# Nanobody design against an ATP-binding cassette domain-containing protein

Target, an ATP-binding cassette domain-containing protein: MRDFAILTDNVTKRFEDVVAVDHVSLYVEKGELFGLLGPNGAGKTTTINILSGLLKPTSGYAIVGGYNVQKENAKVREVIGVCPQETAIYPYLTGAENIELFGNLYALDKNTLSKRKDMLLERMELTQDAKRRVEKYSGGMKRRLSLILALIHDPQIVFLDEPTIGMDPQSRRAVWDFMRELKNEGKTIFLTTHYMEEAEELCDRVGIIDHGKIIALDTPGELISKNKVKNLEEVFIKFTGRKIREEL

Starting nanobody, numbered sequentially: QVQLVESGGGLVQPGGSLRLSCAASGFGDFFAFMNWVRQPPGKGLEWVSDIDAYSDDPTYVDSVEGRFTIIRDNDKKMVYLQMTSLKTEDTAVYYCAKDVYSRGKREFLHEGQGTQVTVSS

Structure prediction before any mutation:
Amino acid sequence: MRDFAILTDNVTKRFEDVVAVDHVSLYVEKGELFGLLGPNGAGKTTTINILSGLLKPTSGYAIVGGYNVQKENAKVREVIGVCPQETAIYPYLTGAENIELFGNLYALDKNTLSKRKDMLLERMELTQDAKRRVEKYSGGMKRRLSLILALIHDPQIVFLDEPTIGMDPQSRRAVWDFMRELKNEGKTIFLTTHYMEEAEELCDRVGIIDHGKIIALDTPGELISKNKVKNLEEVFIKFTGRKIREEL
Amino acid sequence: QVQLVESGGGLVQPGGSLRLSCAASGFGDFFAFMNWVRQPPGKGLEWVSDIDAYSDDPTYVDSVEGRFTIIRDNDKKMVYLQMTSLKTEDTAVYYCAKDVYSRGKREFLHEGQGTQVTVSS
């Protein structure tokens, strides 16, 4: 019997006349690294916001960590970390102060918070900049800080909205290696991306989303082989007749 | 509302075969995950098999693996359980069900009457 970290049942989100997410049903097993792959505007961020409890669906429901997101939001927040696409950090605080603030919101004891802060700063290569105010950080530094904030309380399930956007290839690979480390520890990861290589190299399974709908979902290998193509980009083109957007 | 209607049960001899059907209708016809569960006489619900909407990789409880096959037809909104080499211990009411969670505990929601399978000489 499968053991789910995330389960959705016909999750739909309507904004006036636009259906941003349209009957999305998926599951993520505990310890799985799952990717939602699609173009900008396909429903990726809306899906993460619903799963993390930031946004109420119009219909359908989601279970995260065994709890209904709509009914048991406080329980869900205890077991998840969220790295949003737009950095949600306090620009007038230092990097270290941001980390301490978020760690204290989860009632981490002082010793645990200090150890995790130092470890995550080192892993994200921000130790030397920890005493600088975040308003002085580059976009890439803010992104790495946002990853630290999502992880400070050691969540079982991590939601990452475009986690490596704007990074050079070497920095991206370093983040991928860290995500693999988290998975090897038994963490569940749900990430969104529009980068085919990220989905192919990192994810156990990939849901391809377009116009708010899941159009295919399997391992990258099965998606490629079943459709008799060379990569996930060609899978997307086969189902939609177009490329994922190139714009930044 | 989701409505689940089971059929195809009956009386068979040991070693026989049956095919159970589950018709799913109502709000949101596309289920991420569907289960077969069963209730033997005087016992609680037991999970039997599952299948998702996207892959051909179903799972089974050990006691039925190799004998039962779960099949999903999304166009017809049907889930089937093909049972072969039936044993007396397979006697139960069979339900199709979806997953629900209550206070962090996984449960199975079934709304139909189920279908009786009786394996007896």

All structures and outcomes here came from computed predictions of the interface, and no affinity was measured.

## The target's N-terminus and the Ser25 region

The first variant combined F27Y in CDR1 with D50R just before CDR2, and was expected to hurt greatly. Binder Phe27 had made no lasting contact, whereas Asp50 had formed a salt bridge with target Arg2. The variant could not be placed reliably on the target. Repulsion between the arginines was a likely cause, although F27Y could not be excluded.

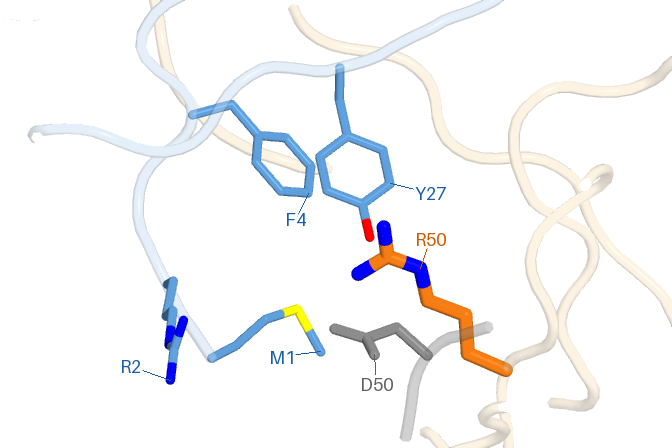
D50R near target Met1, Arg2, Phe4 and Tyr27, with the old side chain gray, the new one orange and target residues blue. Here and below, any dashes link polar atoms that lie close in one sampled model; the text goes by what most predictions agree on, which may be fewer bonds.

F30T, in CDR1, was expected to help and became the parent. The binder's Phe30 backbone had hydrogen-bonded to target Asn10. Thr30 rested against Asn10 and made a backbone hydrogen bond to target Ser25, suggesting that the smaller residue let the loop settle more closely.

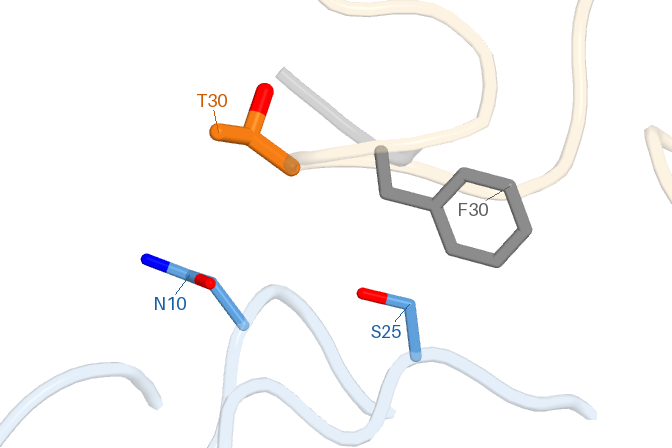
F30T beside target Asn10 and Ser25.

Pairing Y54I in CDR2 with R106E in CDR3 was expected to hurt severely. Binder Tyr54 had hydrogen-bonded to the target's Ser25 backbone and lain against Ile214 and Leu217. Binder Arg106 had covered target Met1 and Phe4 while bonding to the Arg2 backbone. No dependable binding arrangement emerged, perhaps because neither new side chain could donate a hydrogen bond.

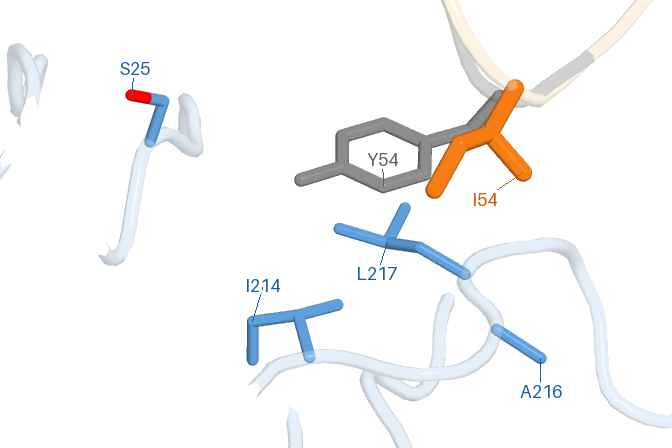
Y54I laid onto the parent's pose, near target Ser25, Ile214 and Leu217.

## The surface around target Leu7 and Gly66

The CDR3 mutations Y101I and G104I were together expected to hurt. Binder Ile101 kept the tyrosine's contacts with target Leu7 and Ile63 but exchanged Gly66 for Tyr61. Binder Ile104 lost the backbone hydrogen bond that glycine had made to target Gly66, possibly because a branched residue restricted the loop. Contacts around target Arg2 also rearranged.

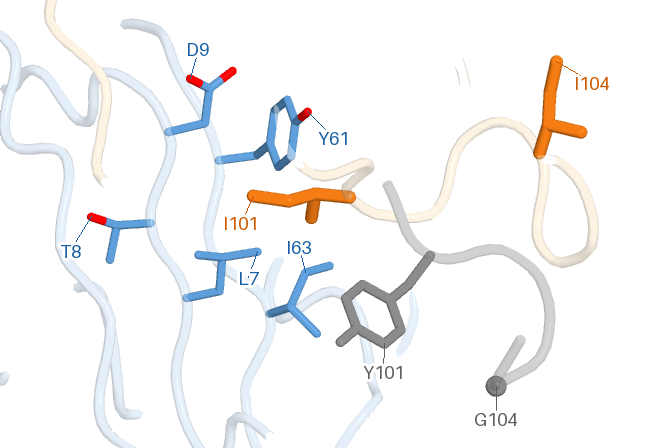
Y101I and G104I near target Leu7, Tyr61 and Ile63, with the parent laid onto the new pose.

A variant carrying A32L in CDR1 and R103G in CDR3 was expected to hurt. Binder Ala32 had touched target Ser25, and leucine also reached Leu7, Leu26 and Tyr27. Binder Arg103 had only grazed target Tyr67 and Glu72, and glycine made no stable contact. Losses elsewhere, including binder Tyr101 against target Gly66 and the Arg106 hydrogen bond, may have outweighed the added packing.

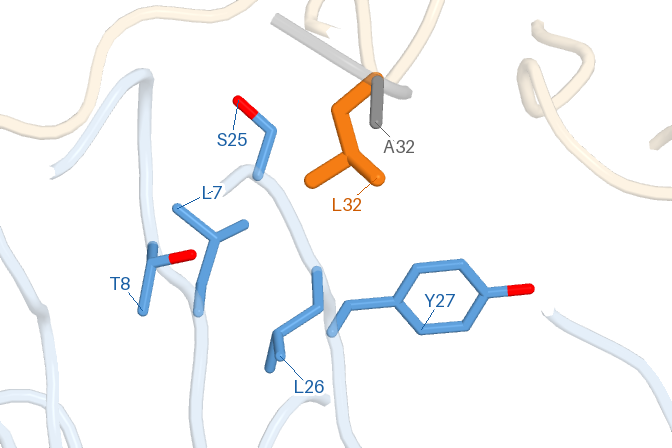
A32L among target Leu7, Ser25, Leu26 and Tyr27.

On its own, A32T was expected to hurt greatly. Binder Thr32 traded alanine's contact with target Ser25 for Leu7, Leu26, Tyr27 and a hydrogen bond to the Thr8 backbone. Binder Lys98 gained a salt bridge to target Asp9, while Tyr101 left target Gly66. These contacts did not explain so large a penalty.

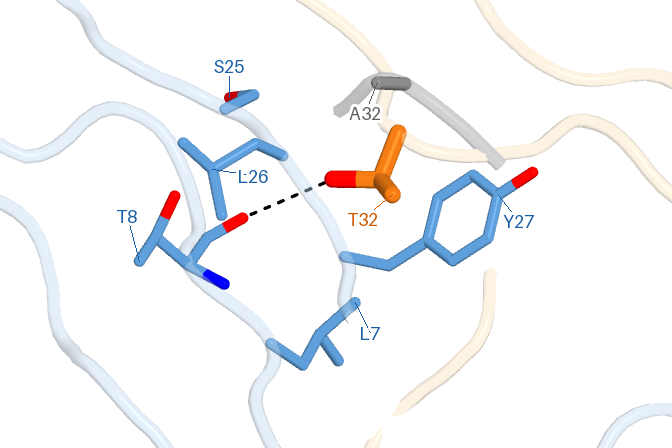
A32T with target Leu7, Thr8, Ser25, Leu26 and Tyr27.

## Target Asp9, Tyr27 and the neighbouring strands

Together, F31H and F33V in CDR1 were expected to help, and both joined F30T in the parent. Binder Phe31 had only brushed target Asp9 and Ser25, whereas histidine hydrogen-bonded to Asp9. Binder Val33 kept the phenylalanine's packing against target Phe4 and Tyr27 but no longer reached Arg2, which exchanged a salt bridge with binder Asp52 for one with Asp57. The smaller side chain may have given that arginine room. Binder Asp29 also gained contact with target Asn10.

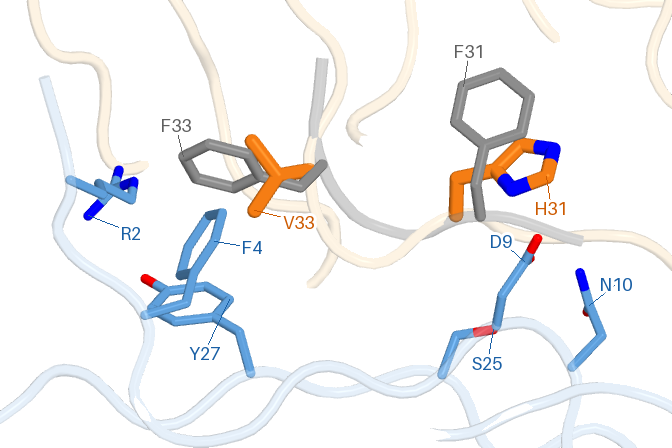
F33V and F31H with target Arg2, Phe4, Asp9 and Tyr27.

S55Y in CDR2 and T59Y just beyond it were expected to hurt badly. Binder position 55 moved from target Asp218 to Ile214 and Leu217, while position 59 stayed against target Arg2. Tyr55 may have crowded a patch already occupied by binder Tyr54, and binder Asp29 lost touch with target Asn10.

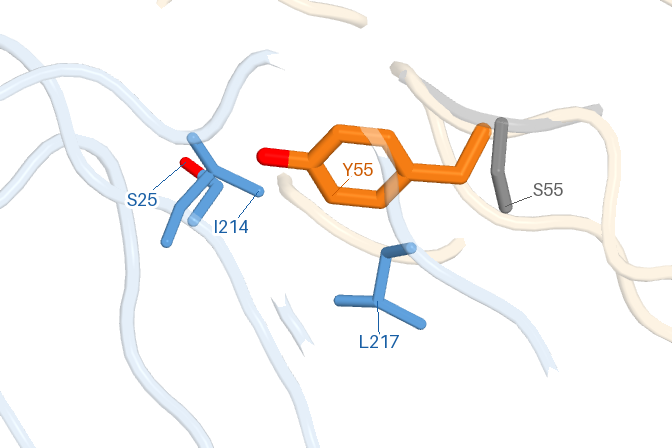
S55Y near target Ser25, Ile214 and Leu217, with the parent laid onto the new pose.

A32T, now made in the parent carrying His31 and Val33, was expected to hurt. Alanine had sat against target Ser25 and Leu26, but threonine scarcely reached Ser25. The binder also lost the His31 and Tyr54 hydrogen bonds and the Asp29 contact. Taken with the earlier variants, this suggested that extra bulk at position 32 disturbed the surrounding loops.

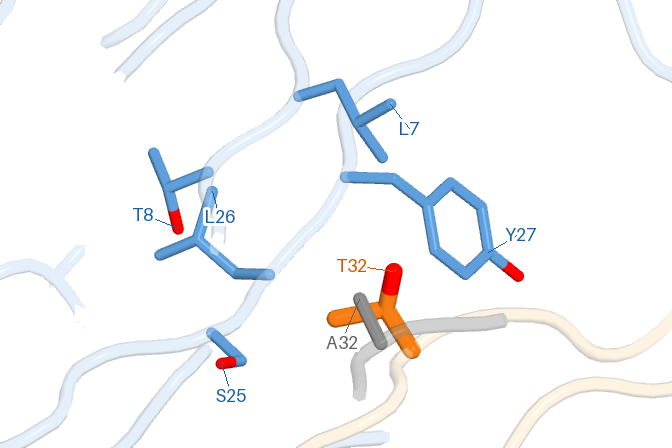
A32T beside target Leu7, Ser25, Leu26 and Tyr27.

Combining G28D with the reversion V33F, both in CDR1, was expected to hurt considerably. Binder Gly28 had skimmed target Asn10 and His23, and aspartate skimmed only Asn10. Binder Phe33 regained target Arg2 alongside Phe4 and Tyr27. Elsewhere, the binder's Asp99 backbone bonded to target Tyr61, and its Asp29 contact disappeared. Either the returning ring or the loss of glycine's flexibility could have been responsible.

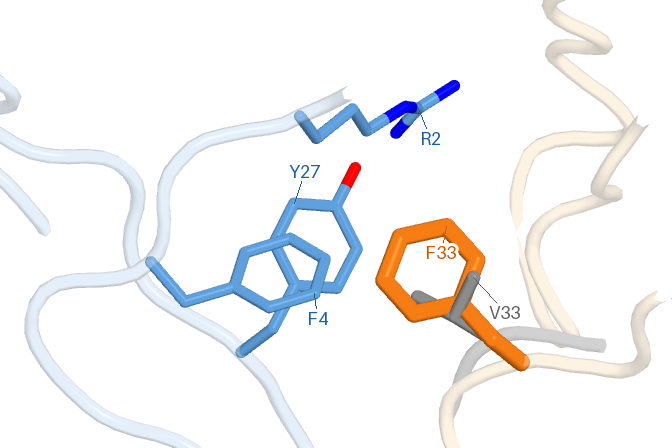
V33F against target Arg2, Phe4 and Tyr27.

D52S in CDR2 with Y101I in CDR3 was expected to hurt greatly. Binder position 52 left target Tyr27 to hydrogen-bond with target Glu29. Binder Ile101 kept target Leu7 and Ile63 and added Asp9, but lacked the tyrosine's reach to Phe4 and Gly66. The nanobody shifted and lost contacts made by its Asp29, Thr30 and His31, so one or both original residues probably helped set its orientation.

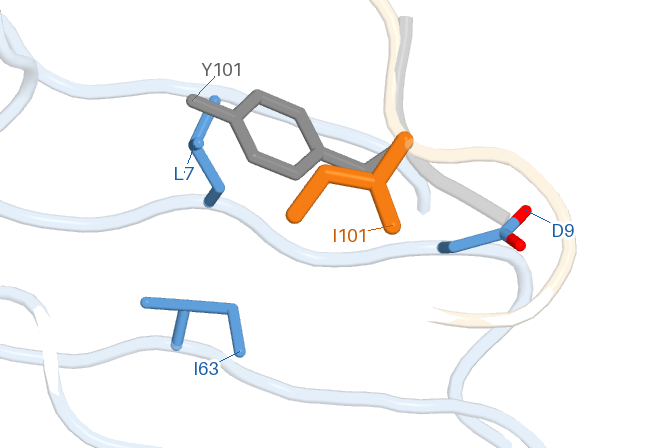
Y101I near target Leu7, Asp9 and Ile63, with the parent laid onto the new pose.

The adjacent CDR2 mutations Y54N and S55N were expected to hurt. Binder Asn54 retained the hydrogen bond to the target's Ser25 backbone and the contact with Leu217, but lost Ile214. Binder Asn55 stayed against target Asp218, as serine had, and added a hydrogen bond to it. That bond apparently did not compensate for removing an aromatic ring from a hydrophobic patch.

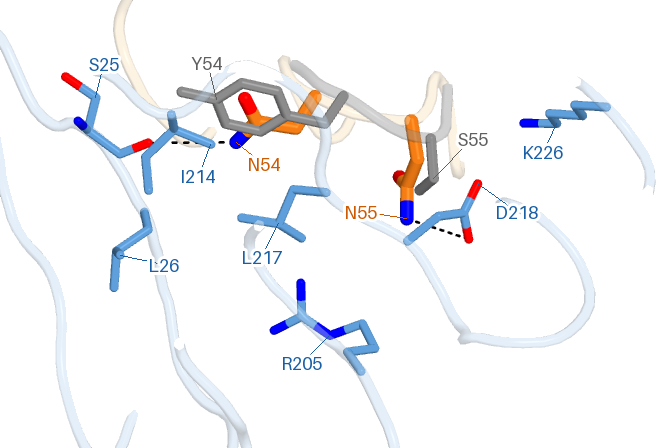
Y54N and S55N with target Ser25, Ile214, Leu217 and Asp218.

## The target loops bearing Arg2, Asn10 and Gly66

When V33F was paired with G104N in CDR3, the combination was expected to hurt severely. Binder Asn104 preserved glycine's backbone hydrogen bond with target Gly66 and added packing against Gly66 and Tyr67. Binder Phe33 again reached target Arg2, and binder Asp29 again left target Asn10. The repeated pattern cast suspicion on the phenylalanine, although neither variant isolated it.

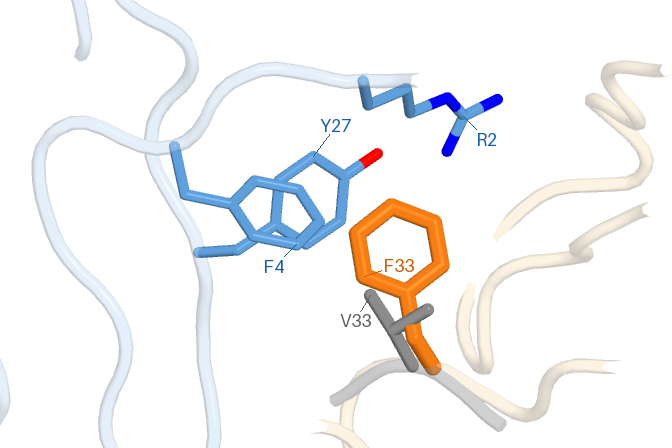
V33F beside target Arg2, Phe4 and Tyr27.

H31L in CDR1 and T59Q beyond CDR2 were expected to help, and both were kept. Binder Leu31 gave up histidine's hydrogen bond and lay only lightly against target Asp9 and Ser25. Binder Gln59 contacted target Arg2, as threonine had. The contacts offered no clear reason for the gain, but the bond to Asp9 was evidently dispensable in this combination.

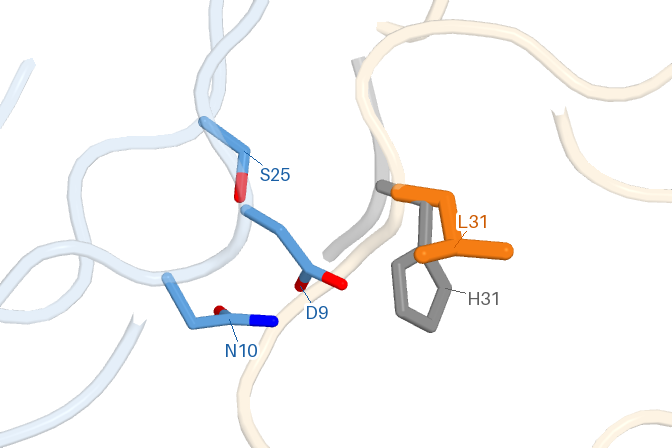
H31L near target Asp9, Asn10 and Ser25.

A variant with D50W at the edge of CDR2 and R106V in CDR3 was expected to hurt greatly. Binder Asp50 had been salt-bridged to target Arg2, while Arg106 had bonded to that residue's backbone and rested on target Met1 and Phe4. The prediction found no trustworthy placement, plausibly because neither hydrophobic replacement could reproduce those polar interactions.

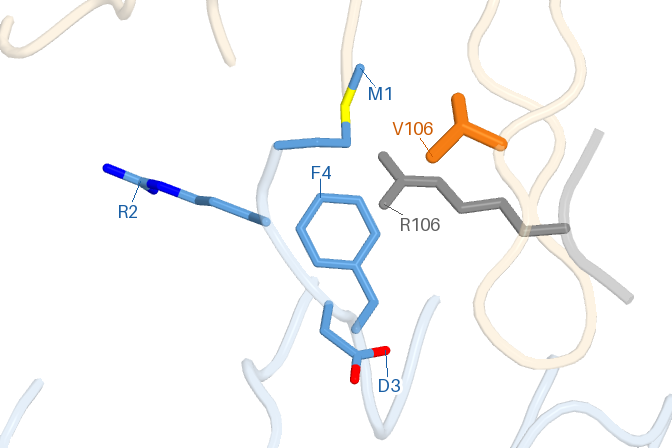
R106V with target Met1, Arg2, Asp3 and Phe4.

## The whole interface

The best design carried F30T, F31L, F33V and T59Q relative to the start. Together these mutations were expected to help greatly, and the interface was predicted with confidence.

Final nanobody: QVQLVESGGGLVQPGGSLRLSCAASGFGDTLAVMNWVRQPPGKGLEWVSDIDAYSDDPQYVDSVEGRFTIIRDNDKKMVYLQMTSLKTEDTAVYYCAKDVYSRGKREFLHEGQGTQVTVSS

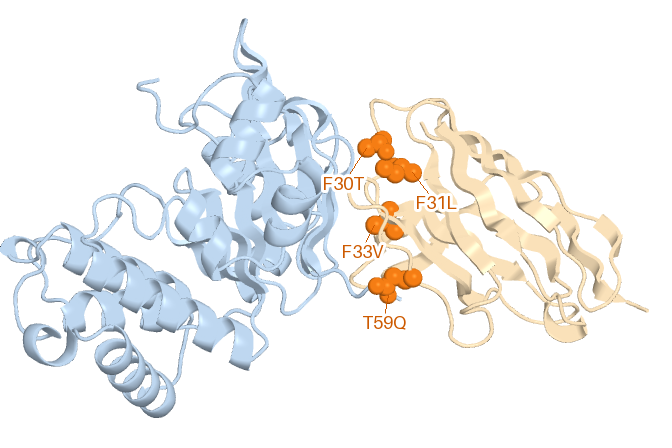
The final complex, with the target pale blue, the binder pale orange and side chains that differ from the start as orange spheres.

The predictions favored a binder that enclosed the target's N-terminus. Acidic binder residues Asp50 and Asp57 paired with target Arg2, with Gln59 alongside. The binder's aromatic Trp47 and Phe108 covered target Met1, and its Arg106 supplied both packing and a hydrogen bond to the target backbone.

Further out, the favored binder kept Asp52 against target Tyr27, Tyr54 spanning target Ser25, Ile214 and Leu217, Tyr101 over target Phe4 and Ile63, and Gly104 against the target's Gly66 backbone. In CDR1, the predictions preferred compact side chains: threonine at 30, alanine at 32 and probably valine at 33, with leucine accepted at 31. Only positions 30 and 32 were changed alone, so the other preferences rested on paired mutations or modelled contacts.

The predictions argued against enlarging binder Ala32, restoring phenylalanine at 33, placing tyrosines at both 55 and 59, or replacing Asp50, Tyr54, Tyr101, Gly104 or Arg106. They favored preserving this arrangement over simply adding contacts, since several variants that gained packing or hydrogen bonds were still expected to hurt.